A helical protein surface that mixes exposed aromatic rings with charged side chains poses a double problem. A binder has to shield the greasy parts from water without burying a charge that has no partner. The surface in this case belonged to a LAGLIDADG homing endonuclease domain-containing protein from an unclassified Caudoviricetes virus, and the binder was a nanobody of 124 residues. Every structure and binding outcome here was computed from models, and none was measured.

The target sequence: MERVIKTVSFFLKCQGAKDFSINQRNNILYVSCSDKKDAIRELYDFIRFDYNPYHKNVLIPTLKNDFLLSIEVKQ

The starting nanobody: EVQLVESGGGLVRAGGSLRLSCAASLRILNNRGLIAGWFRQDPGKEREFVAAILNRNGKTSYPDSVKGRFTISKDNARNAVYLQMNNLKPEDTAVYYCAVLVPDPSDPSFDVYWGQGTQVTVSS

Residues are numbered sequentially along each chain, without an antibody numbering scheme. Every edit was made to the binder, and each mutant was compared with its parent, the best design up to that point.

In the starting model, the binder's Ile35, Phe39, Ala99, Leu101, Val112 and Trp114 gathered around the target's Phe10, while its Phe49 and Ala52 rested on the target's Cys14. In the binder's CDR2 loop, Arg56 and Lys59 formed salt bridges with the target's Asp50 and Glu42, respectively. Its CDR3 loop reached the target's Arg3 and Tyr54.

The first mutant changed proline 105 to serine and serine 109 to leucine, both in CDR3, and its interface was predicted to bind about as well as the parent's. Leu109 found a nonpolar contact with the target's Val4, but Ser105 gave up the proline's packing on the target's Tyr54. Gains and losses may have cancelled, and neither edit was kept.

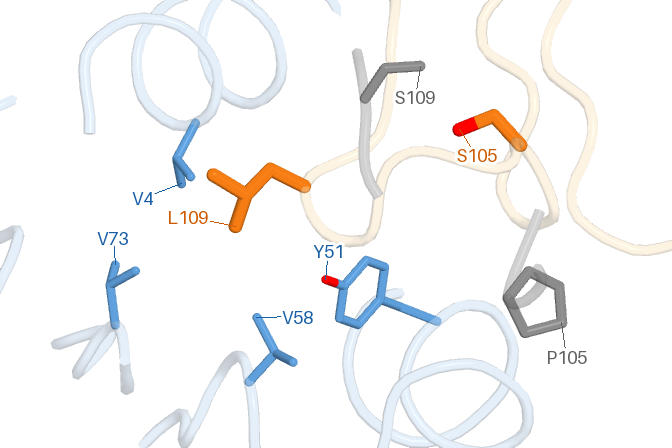
Serine 109 to leucine and proline 105 to serine near the target's Val4 and Tyr51, with the old binder laid onto the new pose, old side chains gray, new ones orange and target residues blue. Each close-up shows one of several predicted models, with close polar atoms joined by dashes; the discussion ignores those that don't recur across predictions.

With isoleucine 35 to tyrosine in CDR1 and aspartate 111 to tyrosine in CDR3, the parent was expected to remain the better binder. Tyr35 hydrogen-bonded to the target's Gln15 but lost the isoleucine's contacts with Phe10 and Phe46. Tyr111 traded a salt bridge to the target's Arg3 for packing and a hydrogen bond. Either trade could have been the costly one.

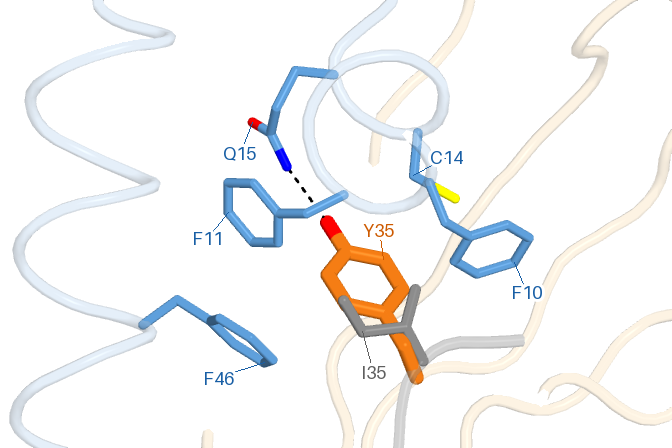
Isoleucine 35 to tyrosine beside the target's Phe10, Phe11, Cys14, Gln15 and Phe46.

The mutant carrying leucine 101 to serine and valine 112 to phenylalanine, both in CDR3, was a weaker predicted binder. It could not be placed reliably on the target. In the parent, Leu101 lay against the target's Thr7, Phe10 and Phe46, and Val112 also touched Phe10. Serine may have left a hole, or the new ring may have crowded the site.

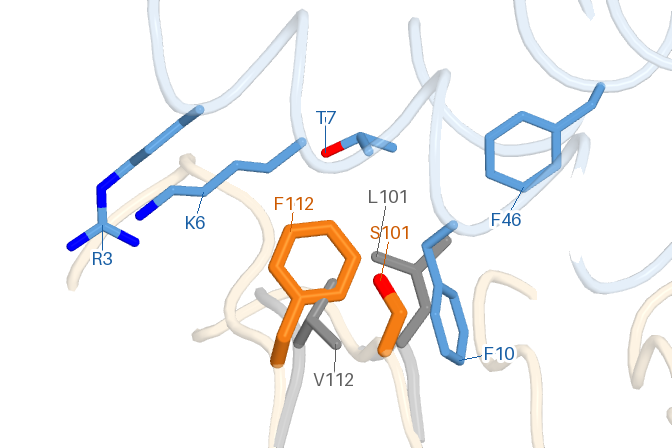
Valine 112 to phenylalanine and leucine 101 to serine, with the target's Thr7, Phe10 and Phe46.

With alanine 99 to isoleucine and proline 105 to tyrosine, the modelled binder appeared to hold on less tightly. Tyr105 packed on the target's Tyr54, as proline had. Ile99, however, lost the alanine's contact with the target's Phe10, and the binder's Ile35 came off that ring too. A branched side chain at this end of CDR3 may have pushed the cluster apart.

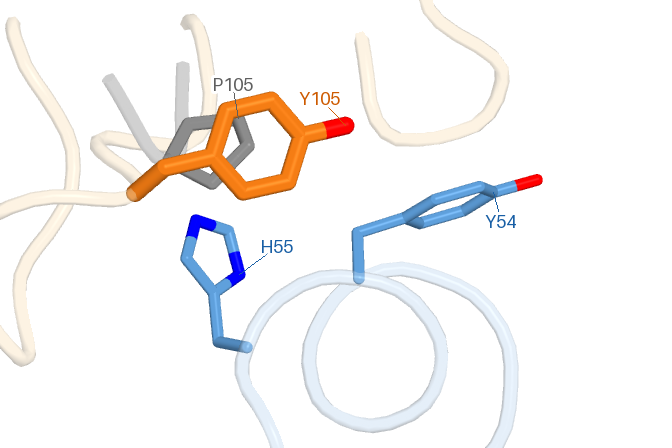
Proline 105 to tyrosine near the target's Tyr54 and His55.

Predicted affinity went down for isoleucine 35 to aspartate with lysine 59 to arginine, and no dependable pose emerged. Arginine preserved the charge that had paired with the target's Glu42. Aspartate was the likelier culprit, since it put a carboxylate where isoleucine had nestled among the target's Phe10, Phe11, Cys14 and Phe46, with nothing there to repay the loss of water.

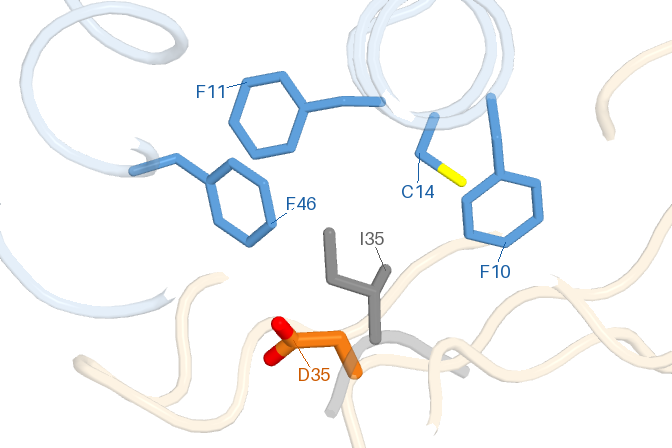
Isoleucine 35 to aspartate, with the target's Phe10, Phe11, Cys14 and Phe46.

In the mutant with alanine 52 to valine and alanine 99 to valine, the binder's computed hold was far weaker. Again the complex had no trustworthy arrangement. Ala52 in CDR2 had touched the target's Cys14, and Ala99 its Phe10. Valine adds only two carbons, which suggested that at least one of these spots had very little spare room.

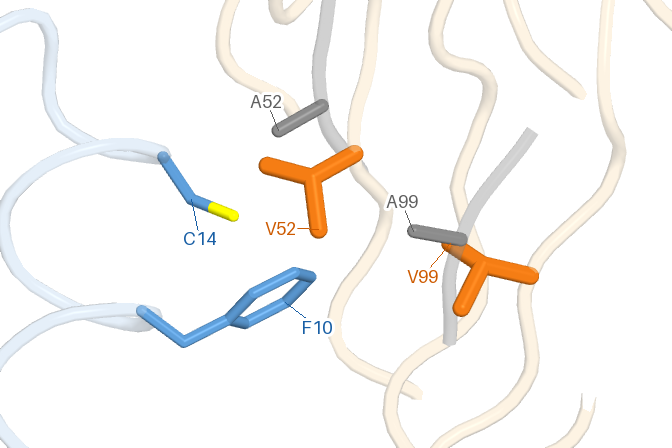
Alanine 52 to valine and alanine 99 to valine, with the target's Phe10 and Cys14.

For proline 103 to methionine, a lone edit in CDR3, the interface was predicted to bind better. Methionine only grazed the target's Tyr54, where proline had packed, and the binder's Arg32 lost its backbone hydrogen bond to that residue. However, the binder's Leu34 settled onto the target's Phe46 and Tyr54, and its Leu54 also reached Phe46. Removing the rigid proline may have let neighboring loops seat better. This mutant became the parent.

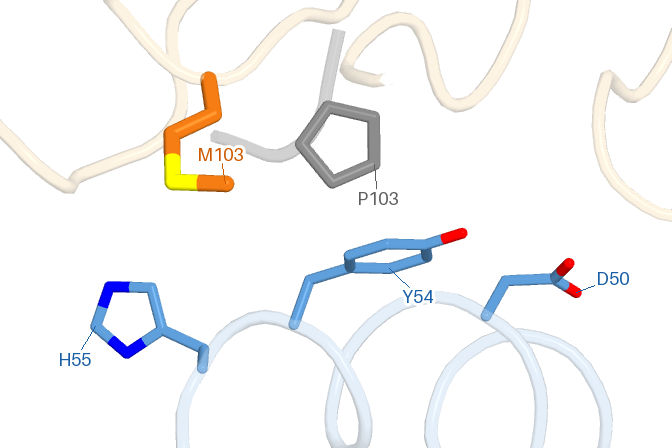
Proline 103 to methionine near the target's Asp50, Tyr54 and His55.

Against isoleucine 35 to valine, lysine 59 to isoleucine and leucine 101 to valine together, the parent was predicted to be the better binder by a wide margin. Val35 no longer reached the target's Cys14, Val101 fell short of its Phe46, and Ile59 could not replace the salt bridge to its Glu42. Every edit shed something, so the blame could not be assigned.

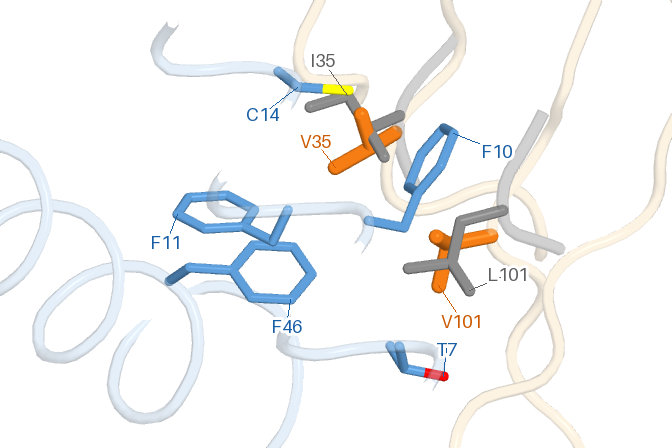
Isoleucine 35 to valine and leucine 101 to valine among the target's Thr7, Phe10, Phe11, Cys14 and Phe46.

The mutant with arginine 56 to lysine and phenylalanine 110 to tyrosine was a weaker binder in the calculations. Lysine kept the salt bridge to the target's Asp50 and hydrogen-bonded to the backbone of its Phe49, but lost arginine's packing on both. In CDR3, Phe110 had lain against the target's Tyr51, Tyr54 and His55, whereas tyrosine kept only Tyr51. Even conservative swaps seemed to spoil the fit.

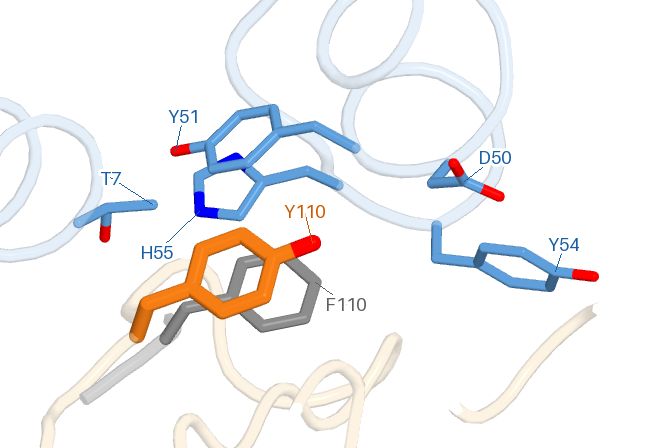
Phenylalanine 110 to tyrosine near the target's Tyr51, Tyr54 and His55.

With asparagine 55 to glycine in CDR2, the binder was expected to bind less tightly. Neither residue made a lasting contact with the target, so the effect was presumably indirect. Glycine may have loosened the loop. Elsewhere, the binder's Leu34 left the target's Tyr54 and its Phe49 left the target's Lys13.

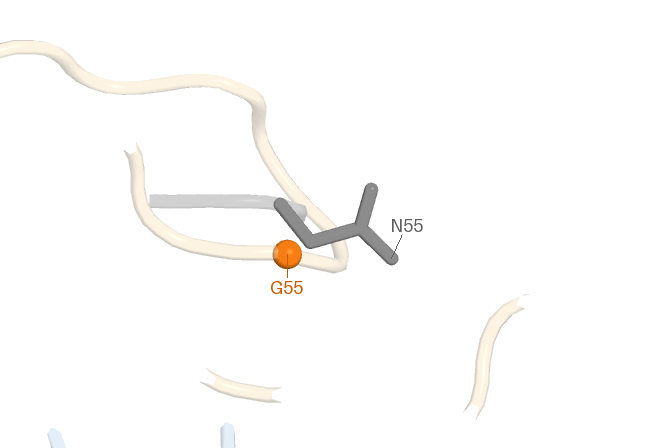
Asparagine 55 to glycine, with no target residue close enough to be drawn.

Predicted affinity fell sharply for alanine 52 to phenylalanine with arginine 56 to tyrosine. Tyr56 still touched the target's Asp50 but had no charge for a salt bridge. Phe52 remained on the target's Cys14, while the binder's framework Phe49 lost the target's Lys13 and Gly16, as though the larger ring had wedged the surfaces apart.

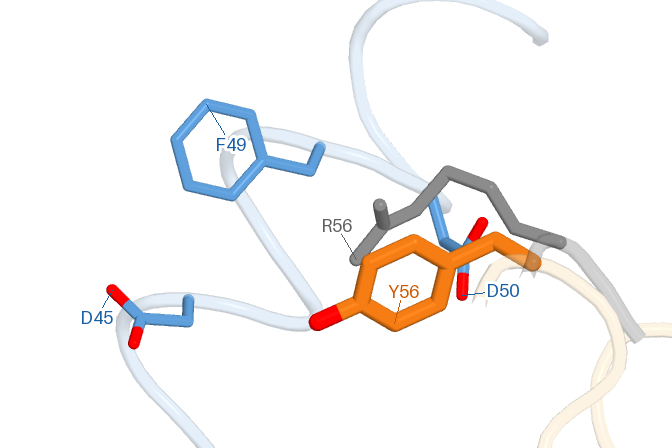
Arginine 56 to tyrosine near the target's Asp45, Phe49 and Asp50.

With serine 61 to aspartate, alanine 99 to isoleucine and valine 112 to tyrosine, the binder's predicted grip was far weaker. No convincing pose was found. Ser61 in CDR2 had only brushed the target's Cys14 and Gln15, while the other edits both added bulk beside its Phe10. Crowding was plausible, though the new charge could also have contributed.

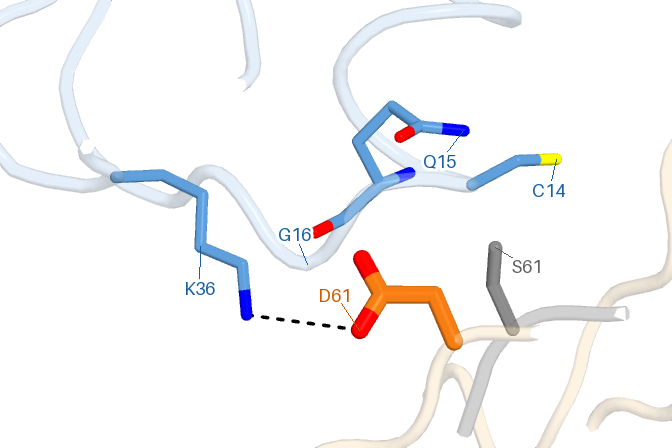
Serine 61 to aspartate, with the target's Cys14, Gln15, Gly16 and Lys36.

For isoleucine 35 to valine, leucine 54 to arginine and proline 108 to glycine, the modelled interface bound better. Leu54 in CDR2 had packed on the target's Phe46 and Asp50. Arginine kept the Phe46 contact and formed salt bridges with Glu42, Asp45 and Asp50, its long stem and charged tip suiting an aromatic ring bordered by acids. Val35 stayed in the hydrophobic cluster, and Gly108 retained the backbone hydrogen bond to the target's His55. Arg54 was the most persuasive explanation, although it was never tested alone. All three edits entered the parent.

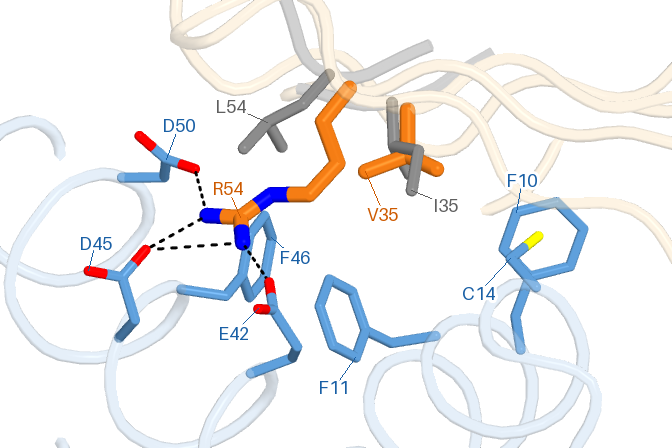
Leucine 54 to arginine and isoleucine 35 to valine, with the target's Phe11, Cys14, Glu42, Asp45, Phe46 and Asp50.

Arginine 32 to glutamine, leucine 101 to phenylalanine and valine 112 to methionine left the parent far ahead in predicted binding. Gln32 in CDR1 lost arginine's packing on the target's Tyr54, and Met112 kept the target's Phe10 but lost Lys6. Phe101 touched the same residues as leucine, yet other CDR3 contacts with the target's Arg3 and Phe46 disappeared, perhaps because the extra bulk shifted the loop.

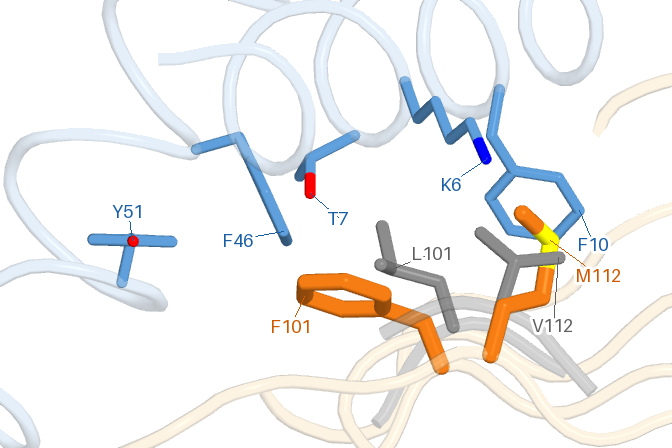
Leucine 101 to phenylalanine and valine 112 to methionine beside the target's Lys6, Thr7, Phe10 and Phe46.

The mutant with arginine 56 to asparagine and leucine 101 to valine was predicted to be a weaker binder. Short, neutral asparagine gave up the salt bridges that arginine now made with the target's Asp45 and Asp50. Valine again failed to reach the target's Phe46. Both positions seemed to need their length.

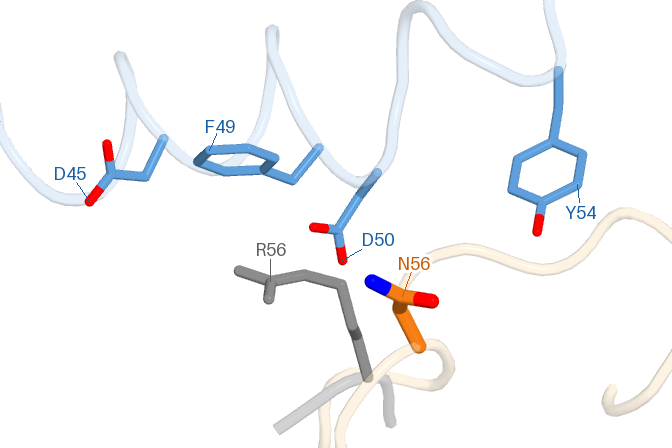
Arginine 56 to asparagine near the target's Asp45, Phe49 and Asp50.

With glycine 33 to isoleucine and serine 109 to glutamate, the binder appeared in the model to bind more tightly. Glu109 stayed against the target's Arg3, a favorable neighbor for an acid, and both packed on and hydrogen-bonded to His55, which serine had held through a backbone hydrogen bond. Ile33 made no steady contact, but the binder's adjacent Leu34 gained the target's Phe46, Asp50 and Tyr51, so CDR1 may have been reshaped. Either edit could have helped, and both were carried forward.

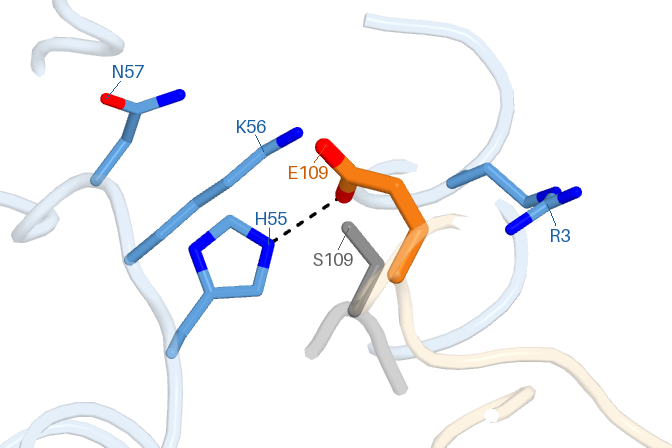
Serine 109 to glutamate near the target's Arg3, His55 and Lys56.

Computed affinity dropped steeply for leucine 101 to lysine with aspartate 111 to serine. Lys101 hydrogen-bonded to the target's Thr7 but lost Phe46 and brought a charge into the hydrophobic cluster. Ser111 kept only a hydrogen bond to the target's Arg3, where aspartate had formed salt bridges with Arg3 and Lys6. Both changes were plausible costs.

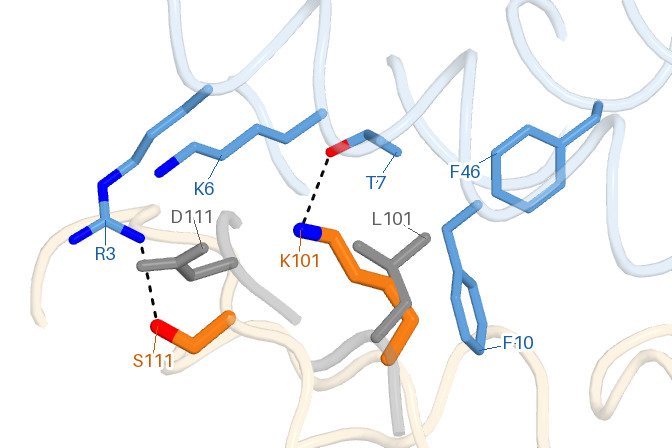
Leucine 101 to lysine and aspartate 111 to serine, with the target's Arg3, Lys6, Thr7, Phe10 and Phe46.

In the mutant with asparagine 55 to isoleucine and aspartate 111 to tyrosine, the binder's predicted hold was stronger, and it became the parent. The contacts did not readily explain this. Ile55 made no steady contact, Tyr111 packed on the target's Arg3 without aspartate's salt bridges, and the binder's Leu34 lost its recent gains. The binder's Gly108 did gain a backbone-to-backbone hydrogen bond with the target's Lys56. Tyr111 had earlier appeared in a losing mutant, but with a different companion edit and without Glu109 nearby to pair with the target's Arg3.

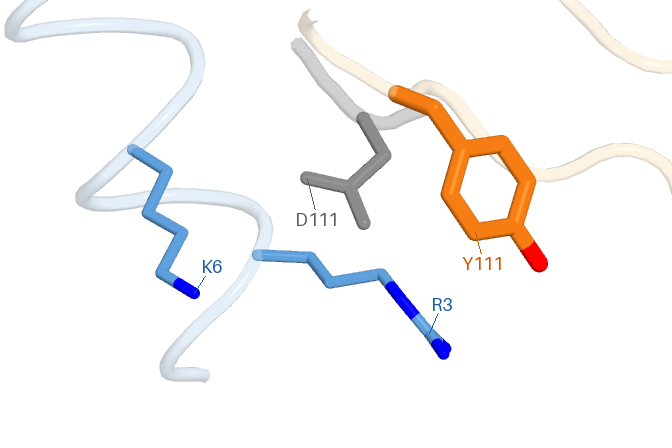
Aspartate 111 to tyrosine beside the target's Arg3 and Lys6.

For phenylalanine 110 to isoleucine, the interface was predicted to bind worse. Isoleucine still touched the target's Tyr51 and His55 but lost Tyr54, which the tyrosine tried at this position had also lost. Because this edit came alone, it gave direct support for phenylalanine, whose flat, unsubstituted ring seemed best able to span the patch.

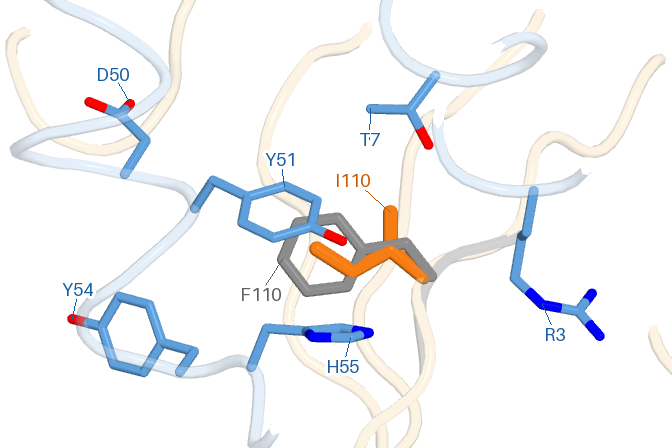
Phenylalanine 110 to isoleucine near the target's Tyr51, Tyr54 and His55.

The best design overall was therefore the mutant that introduced Ile55 and Tyr111, which also inherited Ile33, Val35, Arg54, Met103, Gly108 and Glu109. It was predicted to bind far better than the starting nanobody, with a confidently modelled interface.

Its sequence: EVQLVESGGGLVRAGGSLRLSCAASLRILNNRILVAGWFRQDPGKEREFVAAIRIRNGKTSYPDSVKGRFTISKDNARNAVYLQMNNLKPEDTAVYYCAVLVMDPSDGEFYVYWGQGTQVTVSS

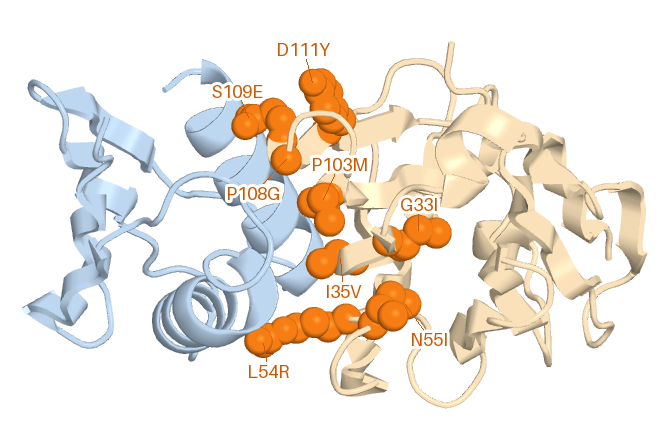
The whole final complex, with the target pale blue, the binder pale orange and the side chains that differ from the start shown as orange spheres.

At the center of this site, the predictions favored a close nonpolar fit around the target's Phe10, Cys14 and Phe46. The binder supplied it with valine or isoleucine at 35, Leu101, Val112, the small Ala52 and Ala99, and the framework's Phe39, Phe49 and Trp114. Every mutant that enlarged 52, 99 or 112, or replaced Leu101, fared worse, although each carried more than one edit.

Around that center, the predictions favored long, positive side chains at binder positions 54, 56 and 59, facing the target's Glu42, Asp45 and Asp50, with arginine at the first two. They favored Phe110 against the target's Tyr51, Tyr54 and His55, and methionine over proline at nearby 103. The target's Arg3 was met by the binder's Glu109 and Tyr111, a pairing of charge and packing whose separate contributions remained uncertain. The changes to avoid, on these predictions, were glycine at binder position 55, loss of positive charge opposite the acidic patch, and added charge or bulk in the hydrophobic center.